# Antibody Fv substitutions against MJ1316

The target is UPF0248 protein MJ1316 from Methanocaldococcus jannaschii.

Target sequence: MGIFMLKEILNKIFWHPDYKREDFEVVILHRGAEENKKAISLDDVELKGNYLIYFDTYIPLHRILEIRNKKTGEILYKKK

Starting Fv, numbered sequentially along each chain: VH: QVQLVQSGAEVKKPGSSVKVSCKASGGTEVLRYLNWVRQAPGQGLEWMGGINLELNRANYAQKFQGRVTITADKSTSTAYMELSSLRSEDTAVYYCARMPAFYLDEDERRSVWGQGTTVTVSS VL: QSVLTQPPSASGTPGQRVTISCSGSSSLIRGNDINWYQQLPGTAPKLLIYDNNQRPSGVPDRFSGSKSGTSASLAISGLQSEDEADYYCAALDSSLKSYVFGGGIKLTVL

Co-folded model of the target and the binder:
Amino acid sequence: MGIFMLKEILNKIFWHPDYKREDFEVVILHRGAEENKKAISLDDVELKGNYLIYFDTYIPLHRILEIRNKKTGEILYKKK
Amino acid sequence: QVQLVQSGAEVKKPGSSVKVSCKASGGTEVLRYLNWVRQAPGQGLEWMGGINLELNRANYAQKFQGRVTITADKSTSTAYMELSSLRSEDTAVYYCARMPAFYLDEDERRSVWGQGTTVTVSS
Amino acid sequence: QSVLTQPPSASGTPGQRVTISCSGSSSLIRGNDINWYQQLPGTAPKLLIYDNNQRPSGVPDRFSGSKSGTSASLAISGLQSEDEADYYCAALDSSLKSYVFGGGIKLTVL
Repeated sequence: MGIFMLKEILNKIFWHPDYKREDFEVVILHRGAEENKKAISLDDVELKGNYLIYFDTYIPLHRILEIRNKKTGEILYKKK
Repeated sequence: QVQLVQSGAEVKKPGSSVKVSCKASGGTEVLRYLNWVRQAPGQGLEWMGGINLELNRANYAQKFQGRVTITADKSTSTAYMELSSLRSEDTAVYYCARMPAFYLDEDERRSVWGQGTTVTVSS
Repeated sequence: QSVLTQPPSASGTPGQRVTISCSGSSSLIRGNDINWYQQLPGTAPKLLIYDNNQRPSGVPDRFSGSKSGTSASLAISGLQSEDEADYYCAALDSSLKSYVFGGGIKLTVL
């Protein structure tokens, strides 16, 4: 259920004409970063299947902790 | 068991090109991003570039921009590195490699190196 | 155009602890994960440390990694003769879409 809602939100950001990827970021679980979290602008990634692709890194969608609008501060998704 | 197997040694003249192949076996995940690293005799490791197979997008070290072309064929699980305008300084062992990304893979797939391909450029 | 700098050599005696350093810009070191490779003569590099301080399985716990500021370090405790090798730090610079190796450091075990 959570992954289905997450995919729907991501599909809107990536493909819906009213959304700009540069306005959004994801916070992901990342070992070695401060508090084991890393924020990545959605302008820096591609969505393919069940992954966000960031340079050489394939981030499984279940690693996403939050999706935020950088402009407004709105949290669109937060993992329980 | 994931393996990267490279094409054999090559002897080239200055000004020519070389194309080294790297075939993956034992799984397709190792080809998600493949790196090319070279090492001249007695010298250190030097990253040349790599390719993201899902995006079919290569990234190159600035030093090699314009001389190196990295491609891949997912249907054969094979990546290629072509270096043009060869000089004697390009004499090196060329490795293809899977190197760590920040997402945790299984340990045996986090770092996988080919056996290396010796390229000798002699005038 | 990222650069990682390592001293050219280091030495130690069996049983001692040695620390191998790697320096770079603050943005490179603080902003990216540091990996460490061991290379024995005539072989491909072997991953010792990934993501700054994580050990792959099969790597002894006497190898440890850390970083601070503009520097990363590989510590080898209980030095053994088979630890004589070249050691490379490496960083994945995601902002430049590139990877960089340090120049390598030759560790001699006396």

All structures and binding effects described here are computed, not measured.

## 1. Heavy 101–103, light 98

With heavy A to G at position 101, F to L at 102 and Y to V at 103, plus light S to A at 98, the mutant is expected to be a comparable binder. The smaller heavy-chain residues give up packing against target I40 and D56 but reach K38 and I59, while heavy D105 pairs with target R63. Gains may offset losses, and the parent sequence stays.

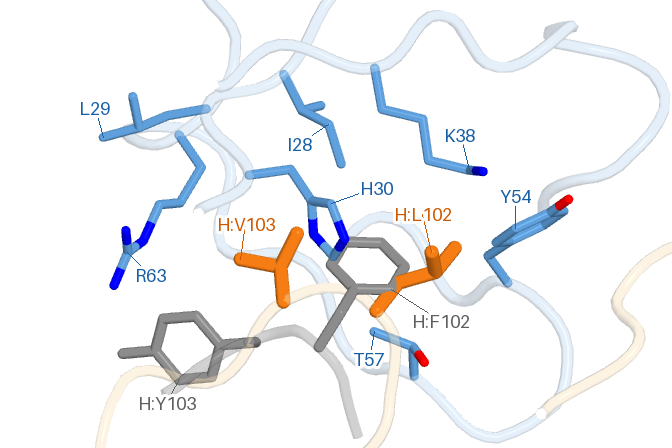
Heavy F to L at 102 and Y to V at 103, with old side chains gray, new ones orange and target residues, including H30 and T57, blue. Throughout, dashed lines are the polar contacts of just the one model drawn; the discussion ignores those that don't recur across predictions.

## 2. Heavy 100, 101, 103, light 97

Heavy P to H at position 100, A to Q at 101 and Y to E at 103, with light K to V at 97, are expected to give a far weaker binder. The original residues touch target F55, D56, T57, P60 and R63. The mutant cannot be placed reliably, so the cause is unclear.

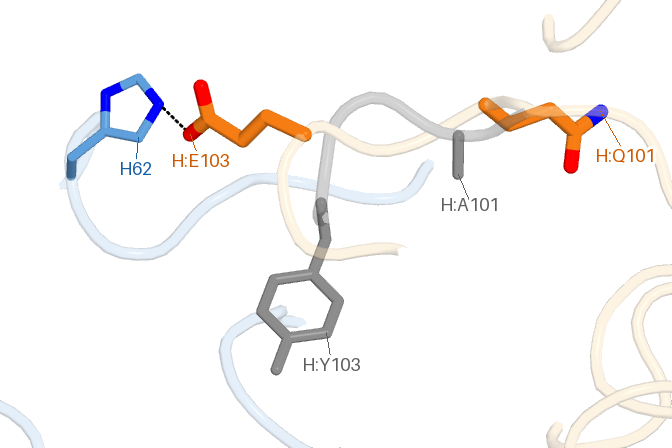
Heavy Y to E at 103 and A to Q at 101 with target H62, the parent overlaid on the new pose.

## 3. Heavy 52

Heavy N to H at position 52 is expected to make a weaker binder. The asparagine hydrogen-bonds to target Y58 and the backbone of F55. A bulkier ring may not reproduce that geometry, though no dependable model confirms this.

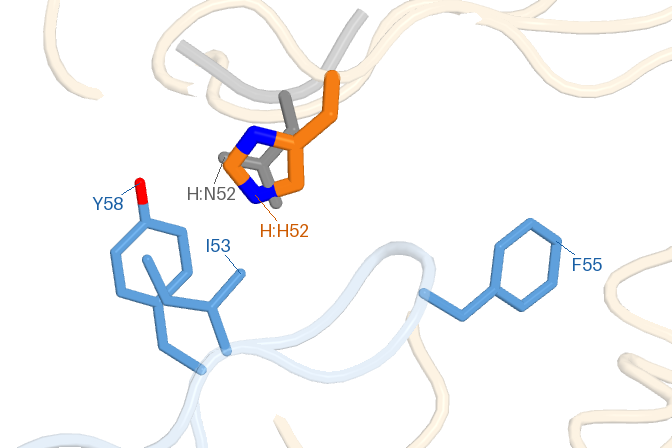
Heavy N to H at 52 with target I53, F55 and Y58.

## 4. Light 94

The mutant with light S to T at position 94 is expected to be a slightly stronger binder and becomes the parent sequence. Threonine keeps the hydrogen bond to target Y54 and now rests against D44, plausibly helped by its extra methyl group. Salt bridges also appear from heavy D105 to target R63 and from light D33 to target K38.

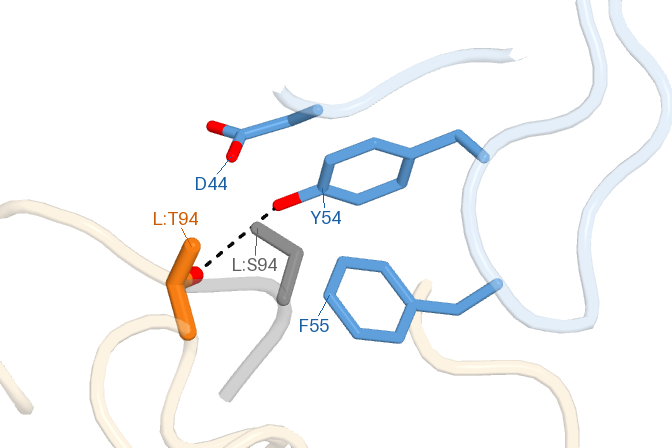
Light S to T at 94 with target D44, Y54 and F55, the parent overlaid on the new pose.

## 5. Heavy 102

Heavy F to L at position 102 is expected to yield a weaker binder. Leucine still touches target H30, K38 and Y54 but loses I28, I40 and the backbone hydrogen bond to T57. In this parent, it probably fills the patch less well than the ring.

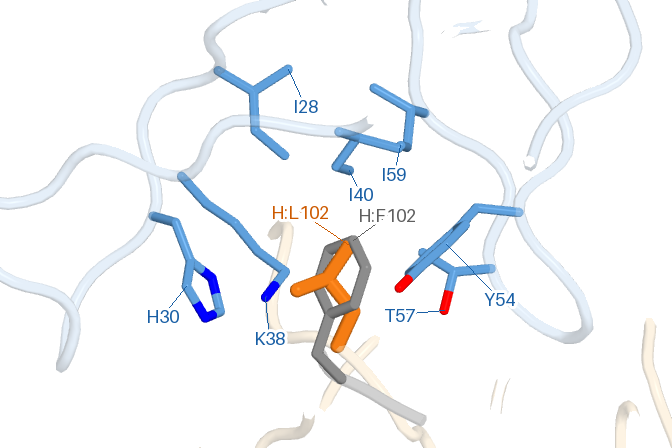
Heavy F to L at 102 with target I28, H30, I40 and Y54.

## 6. Heavy 54, 102, 104, light 94

Combining heavy E to I at position 54, F to L at 102 and L to I at 104 with light T to D at 94 is expected to produce a weaker binder. Heavy I54 cannot keep glutamate's salt bridge to target K48, and light D94 sits near the similarly charged target D44. Either could contribute, as could reduced packing at heavy 102.

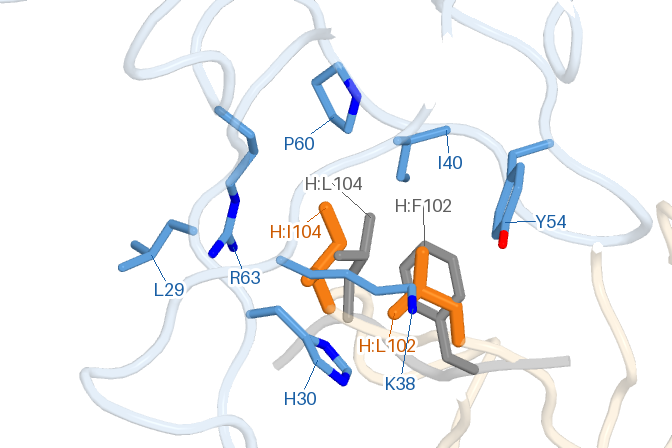
Heavy F to L at 102 and L to I at 104 with target H30, Y54 and R63.

## 7. Heavy 54

After heavy E to M at position 54, the Fv is expected to be a weaker binder. Methionine still lies against target K48, I53 and Y58, but the K48 salt bridge disappears and the Fv shifts. This suggests that the charge matters beyond packing alone.

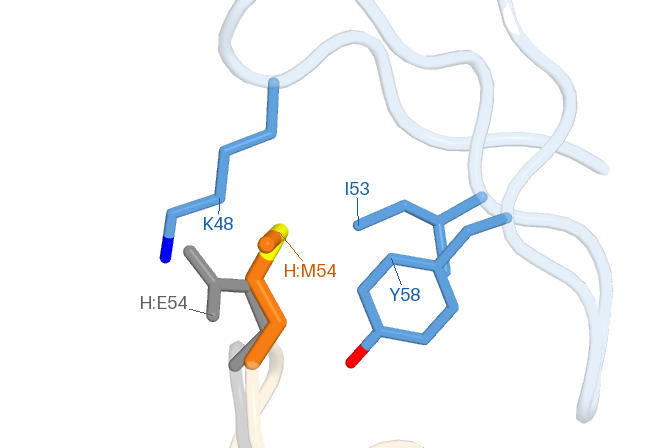
Heavy E to M at 54 with target K48, I53 and Y58.

## 8. Heavy 31

Heavy L to I at position 31 is expected to give a weaker binder. Neither residue touches the target consistently, so direct contacts do not explain this. The Fv moves, perhaps because branching nearer the backbone alters CDR-H1.

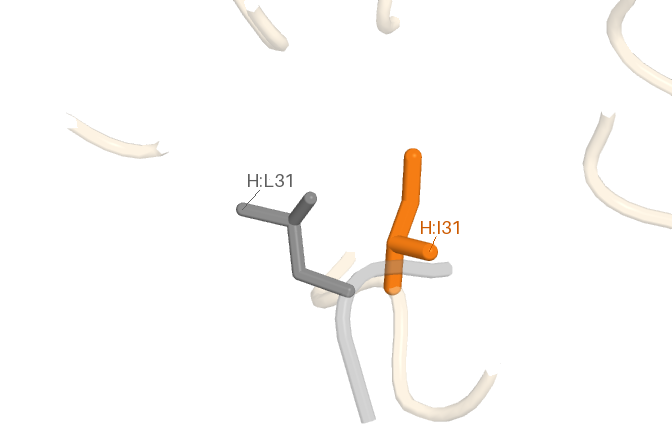
Heavy L to I at 31, with no target residue near enough to draw.

## 9. Heavy 102, 104, light 54, 94

Carrying heavy F to L at position 102 and L to I at 104, plus light Q to E at 54 and T to D at 94, the mutant is expected to be a stronger binder. It becomes the parent sequence.

In a shifted pose, light D94 trades contact with target D44 for a salt bridge to K38 and keeps its hydrogen bond to Y54. Heavy L102 covers less of the target than phenylalanine, and heavy I104 and light E54 make no lasting contact. Mutant 6 shares three of these substitutions but lacks the bridges from light D94 and heavy E54, so charge pairing may explain the difference, though no substitution is isolated.

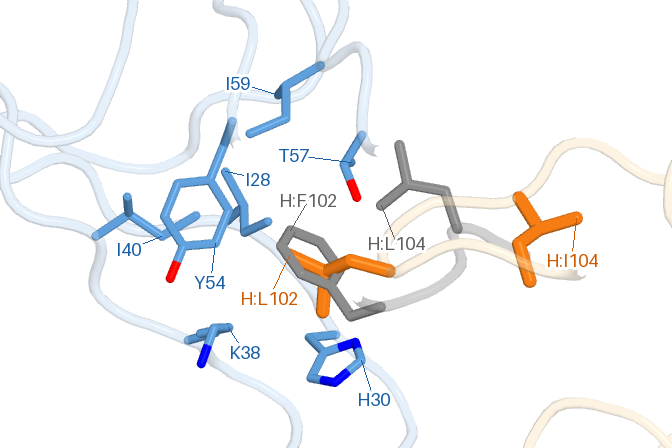
Heavy F to L at 102 and L to I at 104 with target H30, K38 and Y54.

## 10. Heavy 52, 54, 102, light 51

Heavy N to L at position 52, E to Q at 54 and L to H at 102, with light D to W at 51, are expected to make a weaker binder. Heavy 52 loses its hydrogen bonds to target F55 and Y58, and the salt bridges to target K48 and R31 vanish. Tryptophan packing on target H30 and R31 and a histidine hydrogen bond to K38 apparently do not compensate.

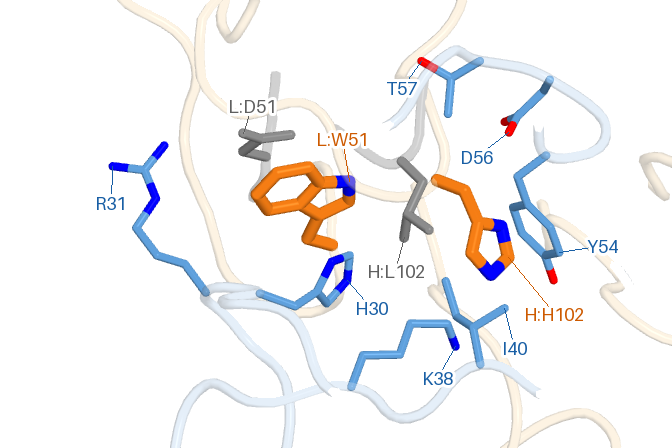
Heavy L to H at 102 and light D to W at 51 with target H30, R31 and K38.

## 11. Heavy 57, 108, light 56

With heavy R to K at position 57 and E to D at 108, plus light P to A at 56, the Fv is expected to be a slightly stronger binder and becomes the parent sequence. Heavy 57 loses its salt bridge to target E46, and none of the new residues engages the target steadily. The contacts leave this small gain unexplained.

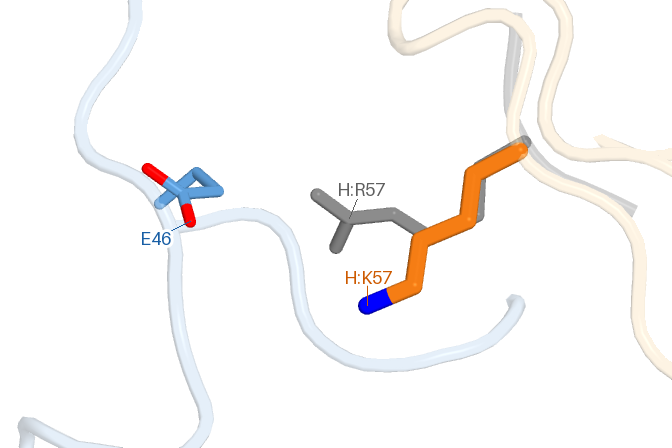
Heavy R to K at 57 with target E46.

## 12. Heavy 54, 103, light 33

Heavy E to Q at position 54 and Y to G at 103, alongside light D to H at 33, are expected to yield a weaker binder. In this parent, heavy Y103 covers target I28, H30, K38, I40, Y54 and T57, the patch once held by heavy F102. Glycine abandons it and glutamine drops the target K48 salt bridge, probably outweighing new hydrogen bonds from light H33 to target H30 and R31.

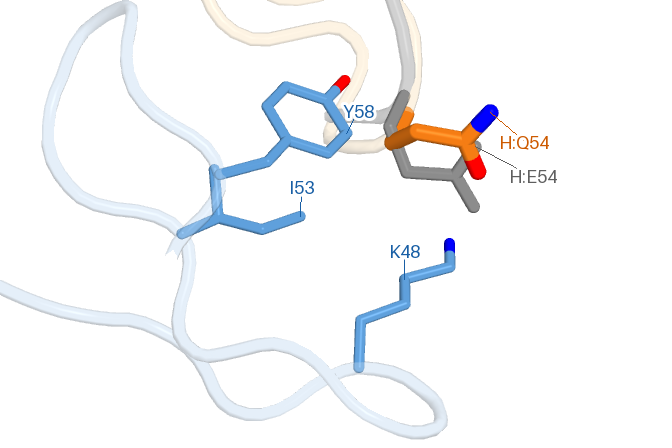
Heavy E to Q at 54 with target K48, I53 and Y58.

## 13. Heavy 32, 54, light 31, 94

The mutant with heavy R to P at position 32 and E to A at 54, plus light G to N at 31 and D to S at 94, is expected to be a far weaker binder. It loses the hydrogen bond from heavy R32 to target Y51 and the salt bridges to target K48 and K38, while light N31 adds no stable contact. Removing several polar anchors together may account for the shifted pose and large drop.

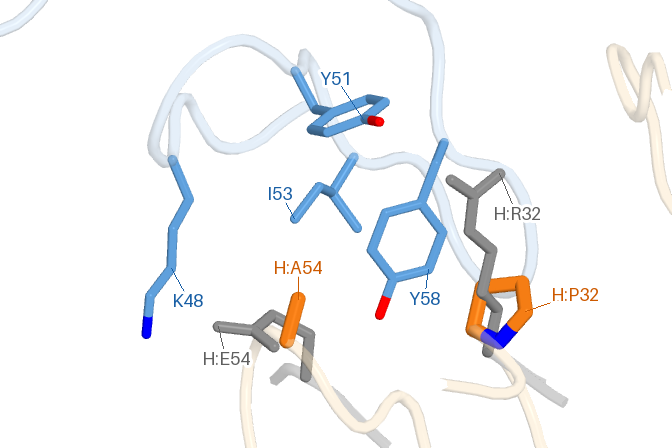
Heavy E to A at 54 and R to P at 32 with target K48, Y51 and Y58.

## 14. Heavy 103, 104, light 97

Heavy Y to V at position 103 and I to L at 104, with light K to R at 97, are expected to leave a binder of similar strength. Valine only grazes the target, but heavy L102 takes over part of the tyrosine's patch, heavy L104 reaches target I59, and light R97 forms a salt bridge with target D44. These effects may cancel, and the parent sequence stays.

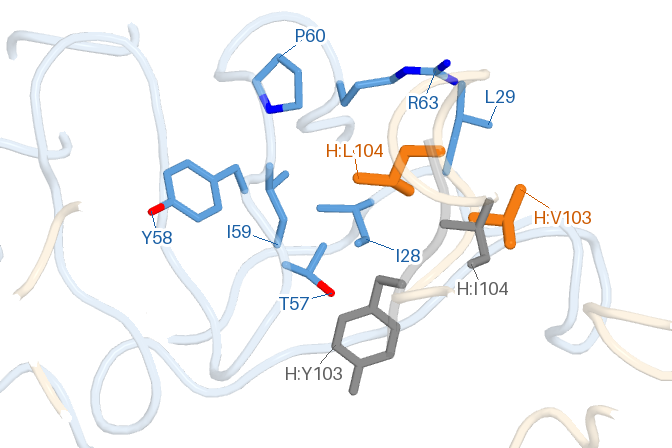
Heavy Y to V at 103 and I to L at 104 with target I28, I59 and R63, the parent overlaid on the new pose.

## 15. Heavy 103

On its own, heavy Y to V at position 103 is expected to give a weaker binder. Valine touches target I28, T57 and I59 but misses H30, K38, I40 and Y54. The ring's reach seems valuable, which suggests that the other substitutions in mutant 14 compensate for its loss.

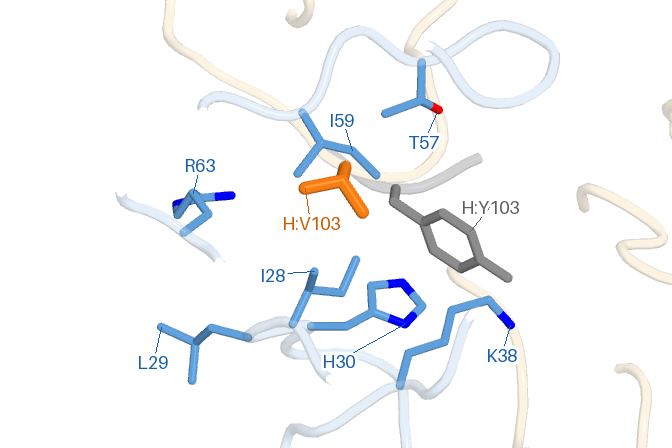
Heavy Y to V at 103 with target I28, H30, T57 and I59.

## 16. Heavy 101, 104, light 97

Together, heavy A to M at position 101, heavy I to L at 104 and light K to R at 97 are expected to produce a weaker binder. Heavy 101 moves from target D56 and T57 to Y58, heavy Y103 leaves target K38 and I40, and light 97 loses target Y54 without gaining a salt bridge. Methionine's bulk may drive the shift, but it is not tested alone.

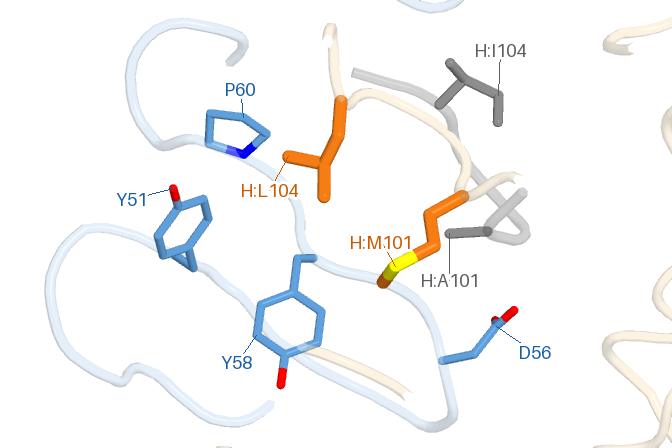
Heavy I to L at 104 and A to M at 101 with target D56, Y58 and P60, the parent overlaid on the new pose.

## 17. Heavy 54, 55, light 51, 97

With heavy E to D at position 54 and L to W at 55, plus light D to Q at 51 and K to L at 97, the Fv is expected to be a weaker binder. Aspartate preserves the target K48 salt bridge, tryptophan adds target V45, and glutamine bonds to target R31. The cost may lie in lost hydrogen bonds, from light 97 to target Y54 and from heavy R32 to target Y51 and Y58.

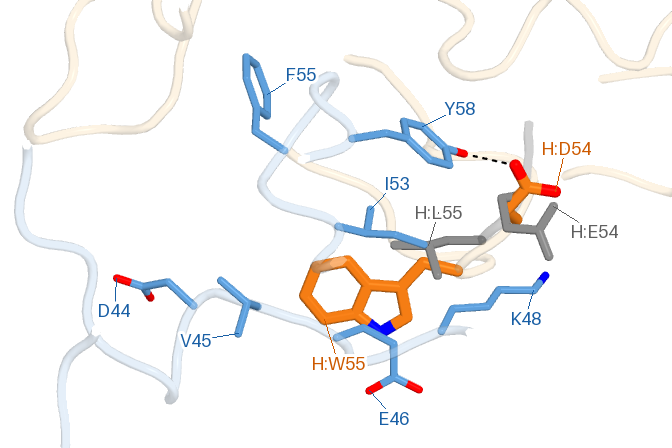
Heavy E to D at 54 and L to W at 55 with target V45, E46, K48 and I53.

## 18. Heavy 52, 108, light 97

Heavy N to Y at position 52 and D to Y at 108, with light K to L at 97, are expected to make a far weaker binder. In the parent, heavy N52 and light K97 hydrogen-bond to target F55, Y58 and Y54. No trustworthy pose emerges for the mutant, so crowding by heavy Y52 is only a possibility.

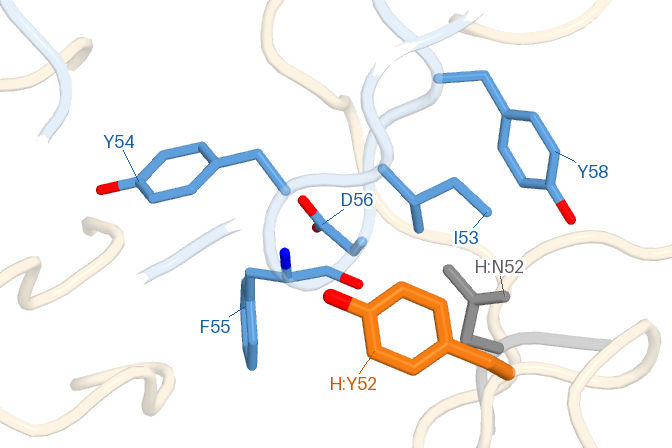
Heavy N to Y at 52 with target I53, F55 and Y58.

## What the predictions favor

Mutant 11, which includes the substitutions retained from mutant 9, is the best overall. It is expected to be a far stronger binder than the starting Fv, with moderate confidence in its modelled interface.

Final Fv: VH: QVQLVQSGAEVKKPGSSVKVSCKASGGTEVLRYLNWVRQAPGQGLEWMGGINLELNKANYAQKFQGRVTITADKSTSTAYMELSSLRSEDTAVYYCARMPALYIDEDDRRSVWGQGTTVTVSS VL: QSVLTQPPSASGTPGQRVTISCSGSSSLIRGNDINWYQQLPGTAPKLLIYDNNERASGVPDRFSGSKSGTSASLAISGLQSEDEADYYCAALDDSLKSYVFGGGIKLTVL

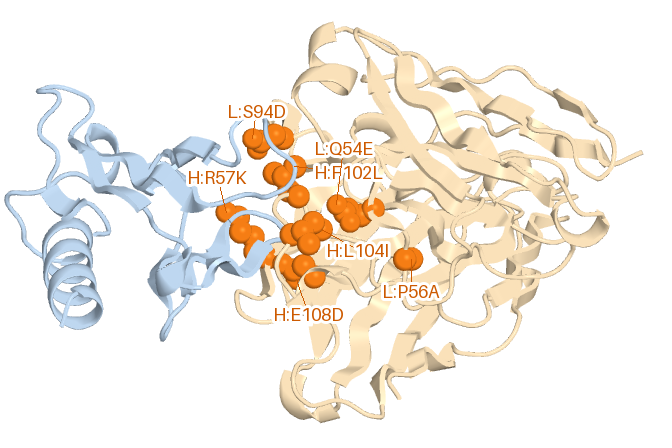
The final complex, with the target pale blue, the binder pale orange and side chains that differ from the start as orange spheres.

The predictions favor a binder that surrounds target residues 53 to 58. On the heavy chain, that means a compact hydrogen-bonding asparagine at 52, arginine at 32 reaching target Y51, and probably a small residue at 101. Heavy Y33, L55 and N59 and light L92 add packing, and light K97 bonds to target Y54.

They also favor a CDR-H3 aromatic ring on the target patch around I28, H30 and I40, supplied first by heavy F102 and finally by heavy Y103. Acidic residues at heavy 54 and light 94 pair with target K48 and K38, with firmer evidence for heavy 54.

The predictions argue against enlarging heavy 52, neutralizing heavy 54, or shrinking that ring without compensating contacts. Even a conservative substitution with no steady target contact, as at heavy 31, can weaken predicted binding.